The target is a DUF6894 family protein from Devosia, or possibly one domain of it.

Target sequence: MPRYFFDIKDDKESSVDSTGIELPNMDAAIREARRALAEMVGESLRDRGNGDIAVRIRDGAEGPVLLEVSLSTTMPDGKPKQK

Starting nanobody (the binder), numbered sequentially like the target: QVQLVESGGALVQPGGSLRLSCAASGFTRILYIMRWYRQAPGKEREWVAGMFKNYDSKSYEDSVKGRFTISRDDARNTVYLQMNSLKPEDTAVYYCNVQGVRQYWGQGTQVTVSS

A model of the two together, with the target as the first chain:
Amino acid sequence: MPRYFFDIKDDKESSVDSTGIELPNMDAAIREARRALAEMVGESLRDRGNGDIAVRIRDGAEGPVLLEVSLSTTMPDGKPKQK
Amino acid sequence: QVQLVESGGALVQPGGSLRLSCAASGFTRILYIMRWYRQAPGKEREWVAGMFKNYDSKSYEDSVKGRFTISRDDARNTVYLQMNSLKPEDTAVYYCNVQGVRQYWGQGTQVTVSS
Repeated sequence: MPRYFFDIKDDKESSVDSTGIELPNMDAAIREARRALAEMVGESLRDRGNGDIAVRIRDGAEGPVLLEVSLSTTMPDGKPKQK
Repeated sequence: QVQLVESGGALVQPGGSLRLSCAASGFTRILYIMRWYRQAPGKEREWVAGMFKNYDSKSYEDSVKGRFTISRDDARNTVYLQMNSLKPEDTAVYYCNVQGVRQYWGQGTQVTVSS
């Protein structure tokens, strides 16, 4: 099975995956990244935080796959709510 | 403060079994990739097994496939490594690693396989 590497970051911190994990294909890797993002977004909403969260999938081939989520709040005057 | 504590390492005869545990505490965030590594004397640390928290996909180093099983208990925030058919070559300090937005490591637990 191919090996995929998952780098994870938010606005403050990041981790680089030097070990990877074997998955059947890139679609499976994207599904795992989506599940991880869903969990991180859920945690962020409970903490009332705004920000960006990303997972980057590397497979040793050309071009990484990047999945990103951003949460923002727009106030009645059309301006974003500050943290 | 985040801590990982491994336990379950012991002296066991070849062919025996052990279950290692990695208890996680101090976490306020969900963690995503859980792995076991091992380091034998005089050798580099090597990856043994890994899994995602929210998916049953599991991955193993070739020399342990069919003998070791990684698993988790989300209610106890604990990761396990079931080791069966142990060989002298499995003798090592076993380390738990958890990857989220940061990487976390335990201090290790000694497994010795000897007759």

All structures and binding effects here come from computation, not measurement.

The first step introduces Y55->H and R102->Y into the binder, which sharply decreases its predicted affinity. H55 gains a hydrogen bond to target E32, where Y55 had no lasting contact. In CDR3, Y102 still rests against target E13 but cannot keep the arginine's salt bridge, and binder R29 loses its bridge to target E43. The lost charge pairs may outweigh the gain. The starting sequence remains the working design.

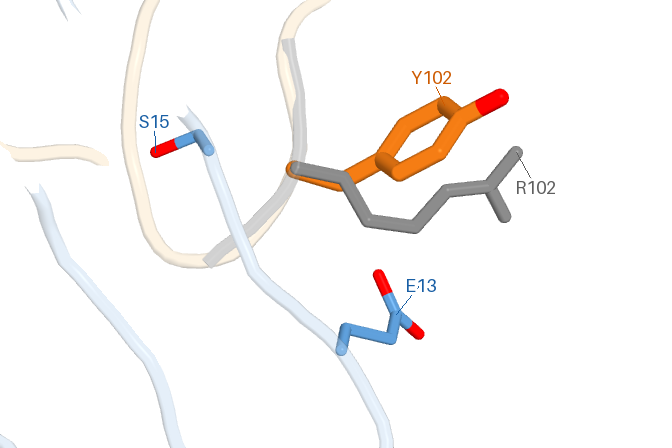
R102->Y near target E13 and S15, with the old side chain gray, the new one orange and target residues blue. Each close-up shows one of several predicted models, with close polar atoms joined by dashes; the description keeps to bonds found in a majority of the models.

With Q99->M and R102->L, predicted binding worsens greatly. No reliable placement emerges. Binder Q99 hydrogen-bonded to target S15 and the F6 backbone, and binder R102 paired with target E13. Hydrophobic replacements probably cannot serve these polar partners.

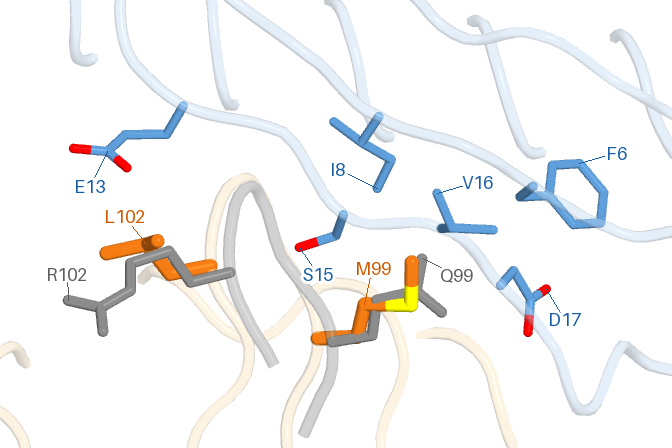
Q99->M and R102->L with target F6, E13, S15 and D17.

After Y55->Q and G100->Y, modelled binding deteriorates markedly. Position 55 still has no stable partner. Y100 keeps the backbone bond to target S15 and reaches target M40, but binder Y32 loses its hydrogen bond to the M40 backbone, and binder R29 its bridge to target D47. The new ring may crowd CDR1.

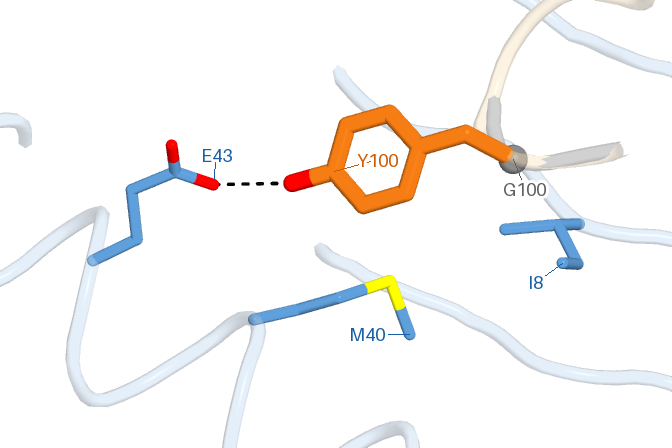
G100->Y with target I8, M40 and E43.

According to the prediction, the variant with Y32->L, F52->Y, N54->R and V101->E binds far worse than the working design. Its position is too uncertain to read contacts. E101 brings negative charge where valine lay against target D10 and E13, a plausible liability, though four swaps cannot be separated.

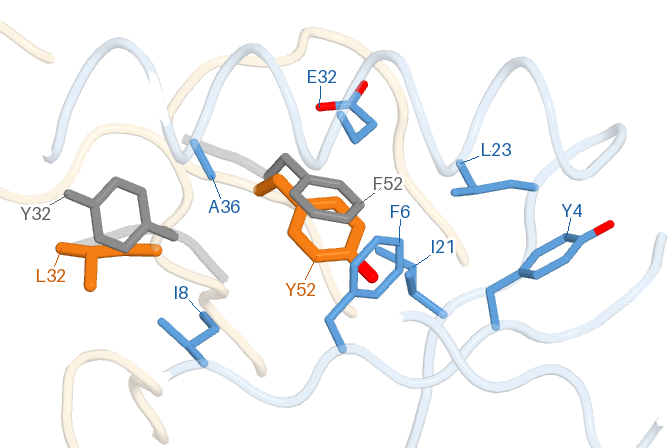
F52->Y and Y32->L, overlaid on the earlier pose, with target F6, I21, L23 and A36.

The binder bearing F52->D and R102->I is expected to stick far less well than the working design. Again there is no dependable pose. In CDR2, F52 covered target F6, I21, L23 and E32, a mostly oily patch with one acid, which should suit aspartate poorly. Isoleucine also cannot form the salt bridge to target E13.

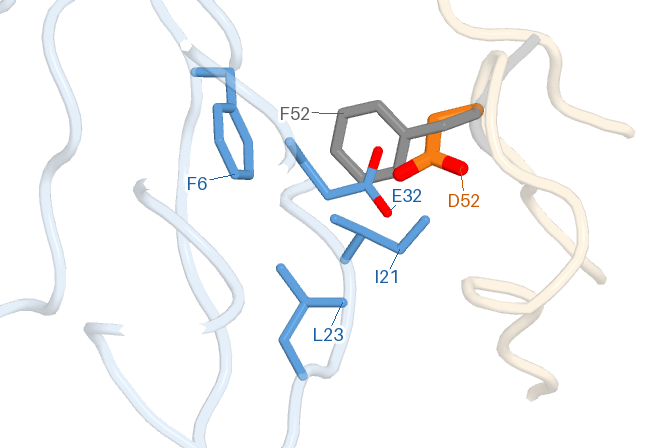
F52->D, overlaid on the earlier pose, with target F6, I21, L23 and E32.

The Y32->N, F52->Y variant is predicted to bind less strongly. The binder docks differently. N32 gives up the tyrosine's contacts with target helix residues A36, E39 and M40, while Y52 leaves target F6 and L23 and hydrogen-bonds to target D17. Either swap could drive the shift.

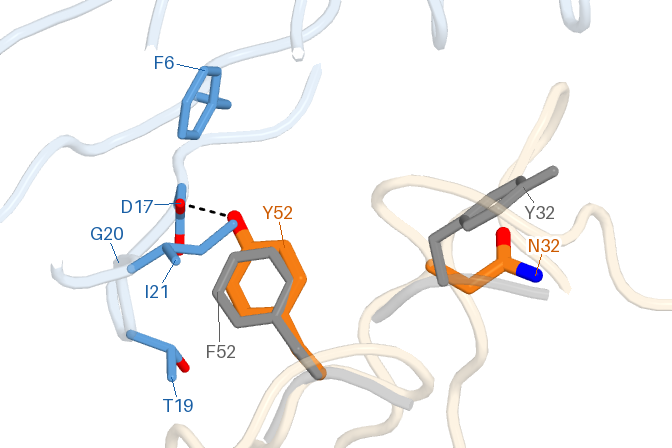
F52->Y and Y32->N, with the old binder overlaid on the new pose, near target F6, D17 and I21.

Introducing Y55->G and V101->S leaves predicted affinity about unchanged. Binder Y55 had little contact to lose. S101 only grazes the target loop around D10 and E13, where valine sat snugly, so the valine side chain appears dispensable. Nothing has been carried forward so far.

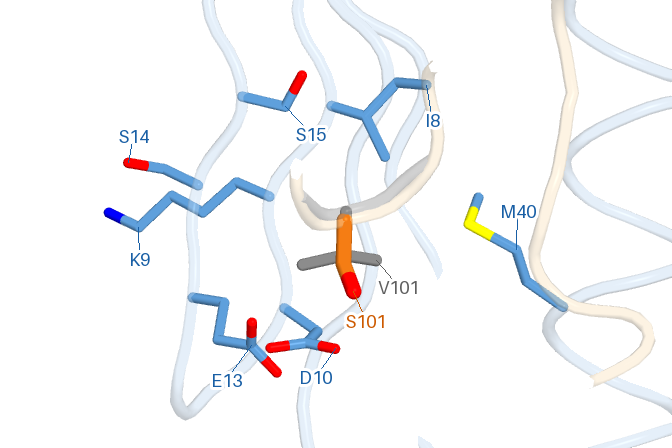
V101->S with target K9, D10, E13 and S15.

With S57->Y and V101->A, predicted binding improves. Serine scarcely reached the target, whereas Y57 lies across target L23, P24, A28 and E32 and hydrogen-bonds to R31. A ring with a polar tip suits this mixed surface. A101 retains the valine's contacts and adds a backbone bond to target S14. Either swap may contribute, and both enter the working design.

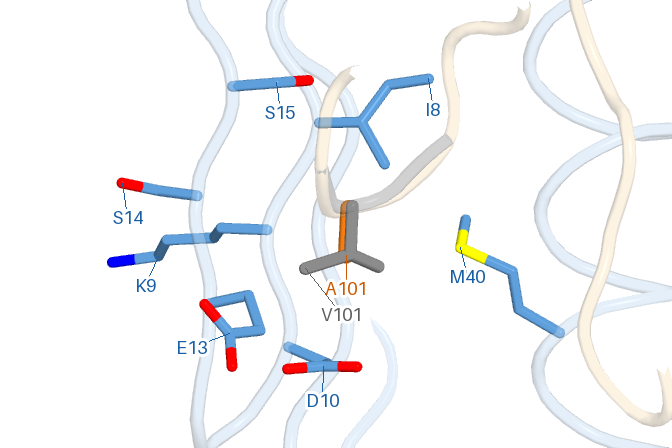
V101->A with target K9, D10, E13, S14 and S15.

After R29->I, R35->Q, S59->V and G100->S, computed binding deteriorates severely. No trustworthy pose results. Glutamine cannot reproduce binder R35's salt bridge to target D17, and valine lacks the hydroxyl that binder S59 had beside target E22. Both are possible causes, but neither is isolated.

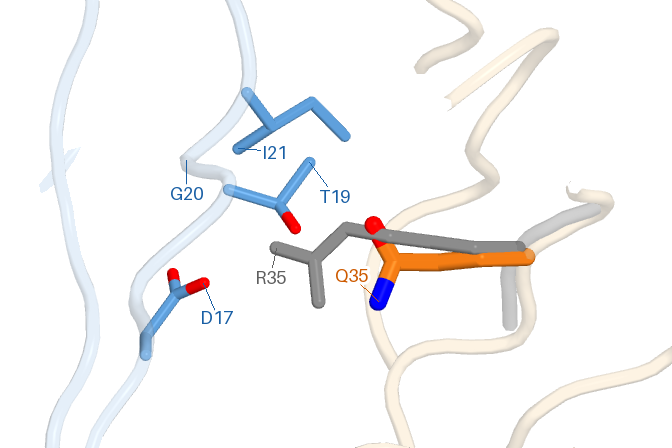
R35->Q, overlaid on the earlier pose, with target D17, T19 and G20.

The prediction has the variant with Y32->I, N54->S, D56->E and G100->N binding better than the working design. I32 trades the tyrosine's contacts with target E39 and M40 for hydrophobic I8, while keeping A36. S54 hydrogen-bonds to target E32. The longer E56 bridges to both target R31 and R35, where aspartate reached only R35, although it remains near acidic target E32. N100 preserves the backbone bond to target S15. All four are kept and share the credit.

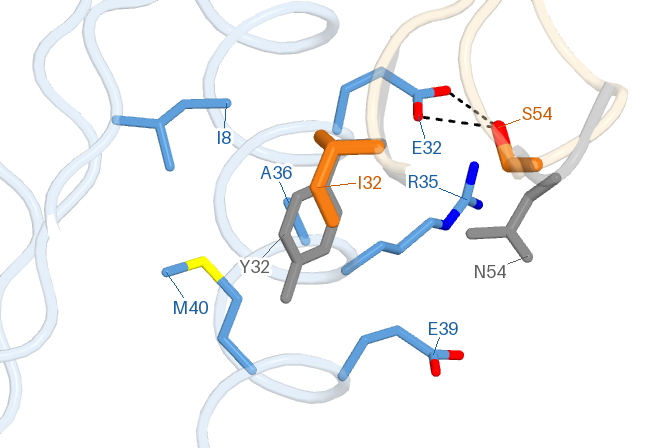
Y32->I and N54->S with target I8, E32, R35 and A36.

The binder bearing I30->P, I32->Y, A101->P and Q103->E sticks much less well in the model. Proline has no backbone NH to donate, which may explain why P30 loses the bond to target E43 and P101 the backbone pairing with target S14 and S15. Y32 leaves target I8, and E103 drops the bond to the target V16 backbone.

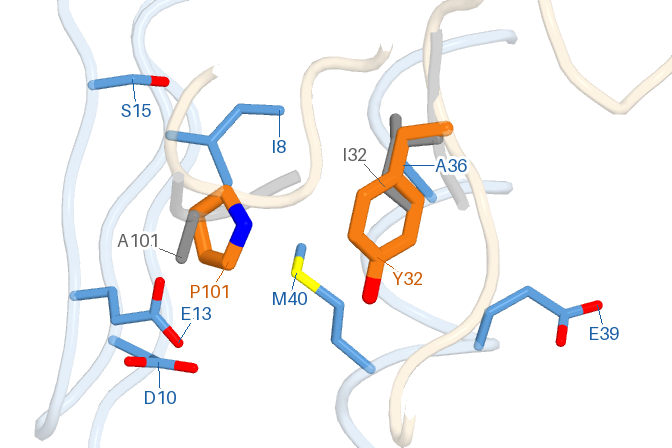
A101->P and I32->Y with target I8, E13, S15 and A36.

The K53->R, Y55->G variant is predicted to bind more strongly. R53 touches target E39 less than lysine did, and position 55 has no steady partner before or after. Binder R29 is no longer near the like-charged target K12, but the contacts do not clearly explain the gain. Both swaps join the working design.

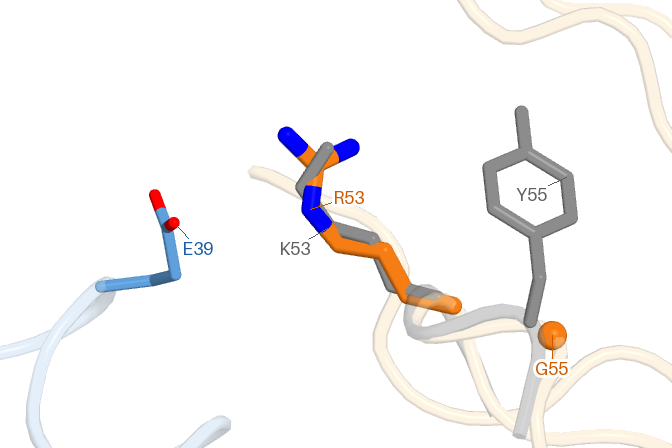
K53->R and Y55->G with target E39.

Introducing I33->V and Y57->K greatly decreases predicted affinity. The shorter V33 loses hold of target F6. K57 keeps only target L23 from the tyrosine's broad footprint, and binder E56 loses its bridge to target R31. Thinner coverage at both sites is a likely cause.

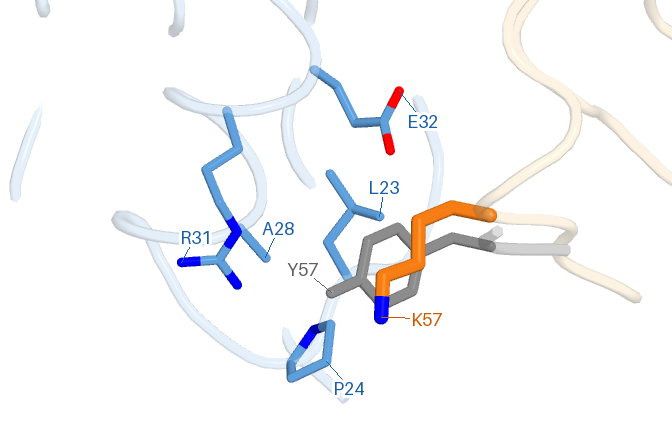
Y57->K with target L23, P24, A28, R31 and E32.

With R35->I and Y57->W, modelled binding worsens sharply. I35 still touches target T19 but forfeits the salt bridge to D17 and the bond to the G20 backbone. W57 covers target L23, P24 and E32, yet misses A28 and R31. Hydrophobic bulk seems a poor substitute for these polar links.

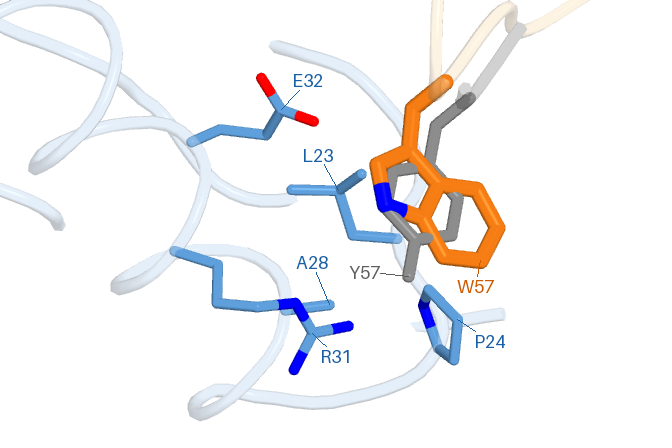
Y57->W with target L23, P24, A28, R31 and E32.

After I32->L and Q103->N, predicted binding deteriorates. L32 keeps target I8 and A36 and adds F6. N103, one carbon shorter than glutamine, no longer bonds to the target V16 backbone, which may contribute to the decline.

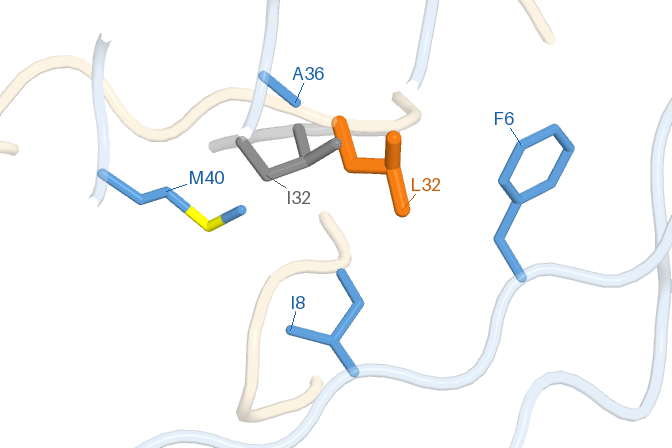
I32->L with target F6, I8, A36 and M40.

By the prediction, the R35->K, G50->E variant binds worse than the working design. K35 retains the bridge to target D17 but loses the G20 backbone bond. E50 bonds to target T19 and G20, at the price of placing an acid beside D17. Binder I33 and F52 also slip off target F6 and L23 respectively, suggesting a disturbed fit.

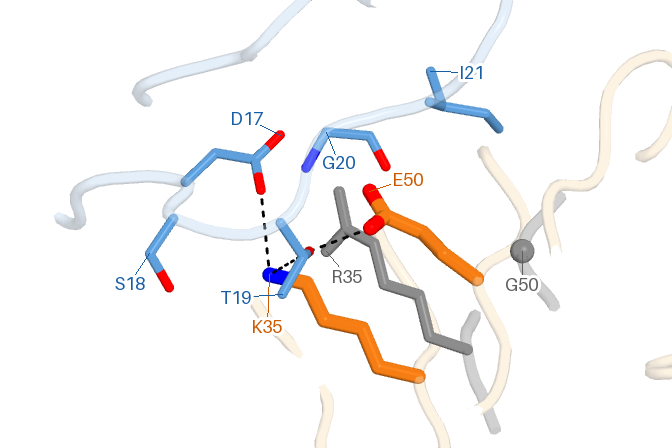
R35->K and G50->E with target D17, T19 and G20.

The binder bearing R29->F and Y57->R is expected to stick less well than the working design. F29 cannot keep the salt bridge to target D47 and only brushes E43. R57 loses target A28 and the bond to R31, whose positive charge probably makes it a poor partner for arginine.

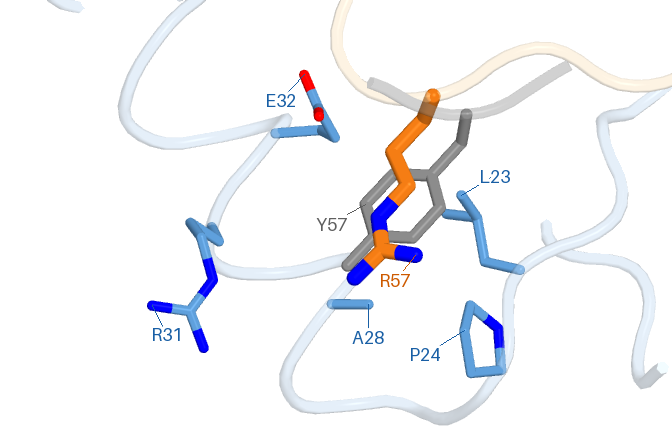
Y57->R with target L23, P24, A28, R31 and E32.

The I30->L, Y57->Q variant is computed to bind less strongly. L30 reproduces the isoleucine's contacts with target E39 and E43. Q57, however, loses target P24, A28 and R31, and binder E56 loses its bridge to R31, so the missing tyrosine is the likelier cause.

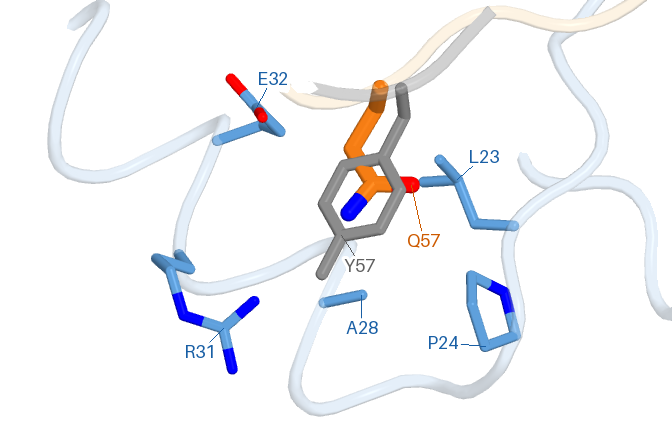
Y57->Q with target L23, P24, A28, R31 and E32.

Introducing Q99->Y and Q103->L substantially decreases predicted affinity. Y99 bonds to the backbone of target F6, S15 and D17, a wider reach than glutamine's. But L103 loses the bond to target V16, and binder A101 pulls away from target K9 and D10. The ring may fit at its neighbours' expense.

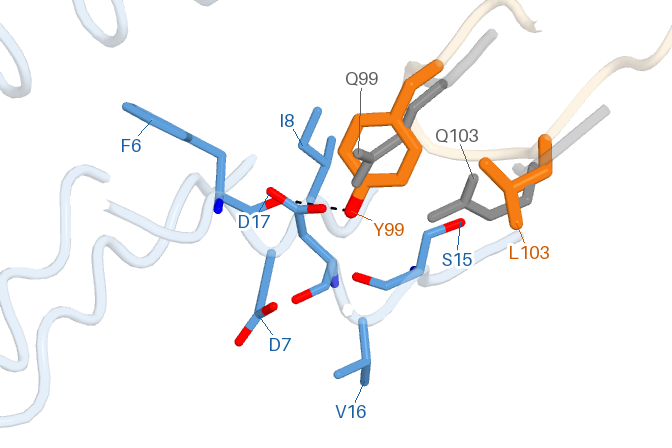
Q99->Y and Q103->L with target F6, I8, S15, V16 and D17.

The best design overall is the working design last updated with K53->R and Y55->G. It also carries Y32->I, N54->S, D56->E, S57->Y, G100->N and V101->A. It is predicted to bind far better than the start, with a confidently modelled interface.

Final sequence: QVQLVESGGALVQPGGSLRLSCAASGFTRILIIMRWYRQAPGKEREWVAGMFRSGEYKSYEDSVKGRFTISRDDARNTVYLQMNSLKPEDTAVYYCNVQNARQYWGQGTQVTVSS

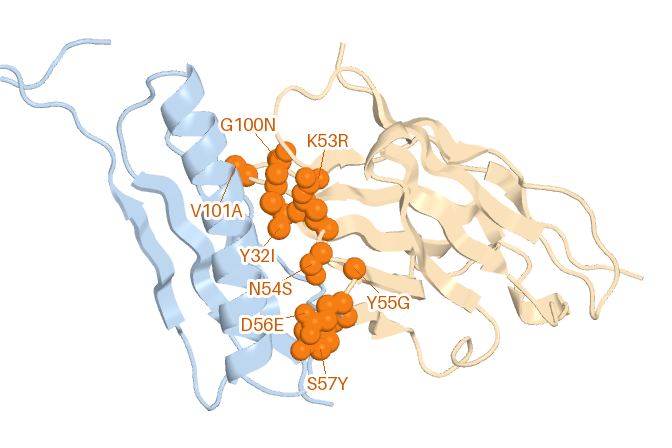
The final complex, with the target pale blue, the binder pale orange and changed side chains as orange spheres.

The predictions favor a binder that combines hydrophobic cover with well-placed polar groups, though the swaps always came in groups and individual roles are inferred. Binder I32, I33 and F52 cover the target patch formed by F6, I8, I21, L23 and A36. Tyrosine at binder position 57 spans target L23, P24 and A28 while bonding to R31, and every variant replacing it fares worse.

The favored charges are binder R35 against target D17, binder R29 against target D47, and binder E56 against target R31 and R35. Binder S54 bonds to target E32, and binder S59 and K65 engage target E22. In CDR3, the predictions favor glutamines at 99 and 103, a small residue at 101 with its backbone free to pair with the target loop, and arginine at 102 beside target E13. They argue against prolines at backbone-bonding positions, acids facing the target's acids or its oily patch, and hydrophobic replacements for these polar anchors.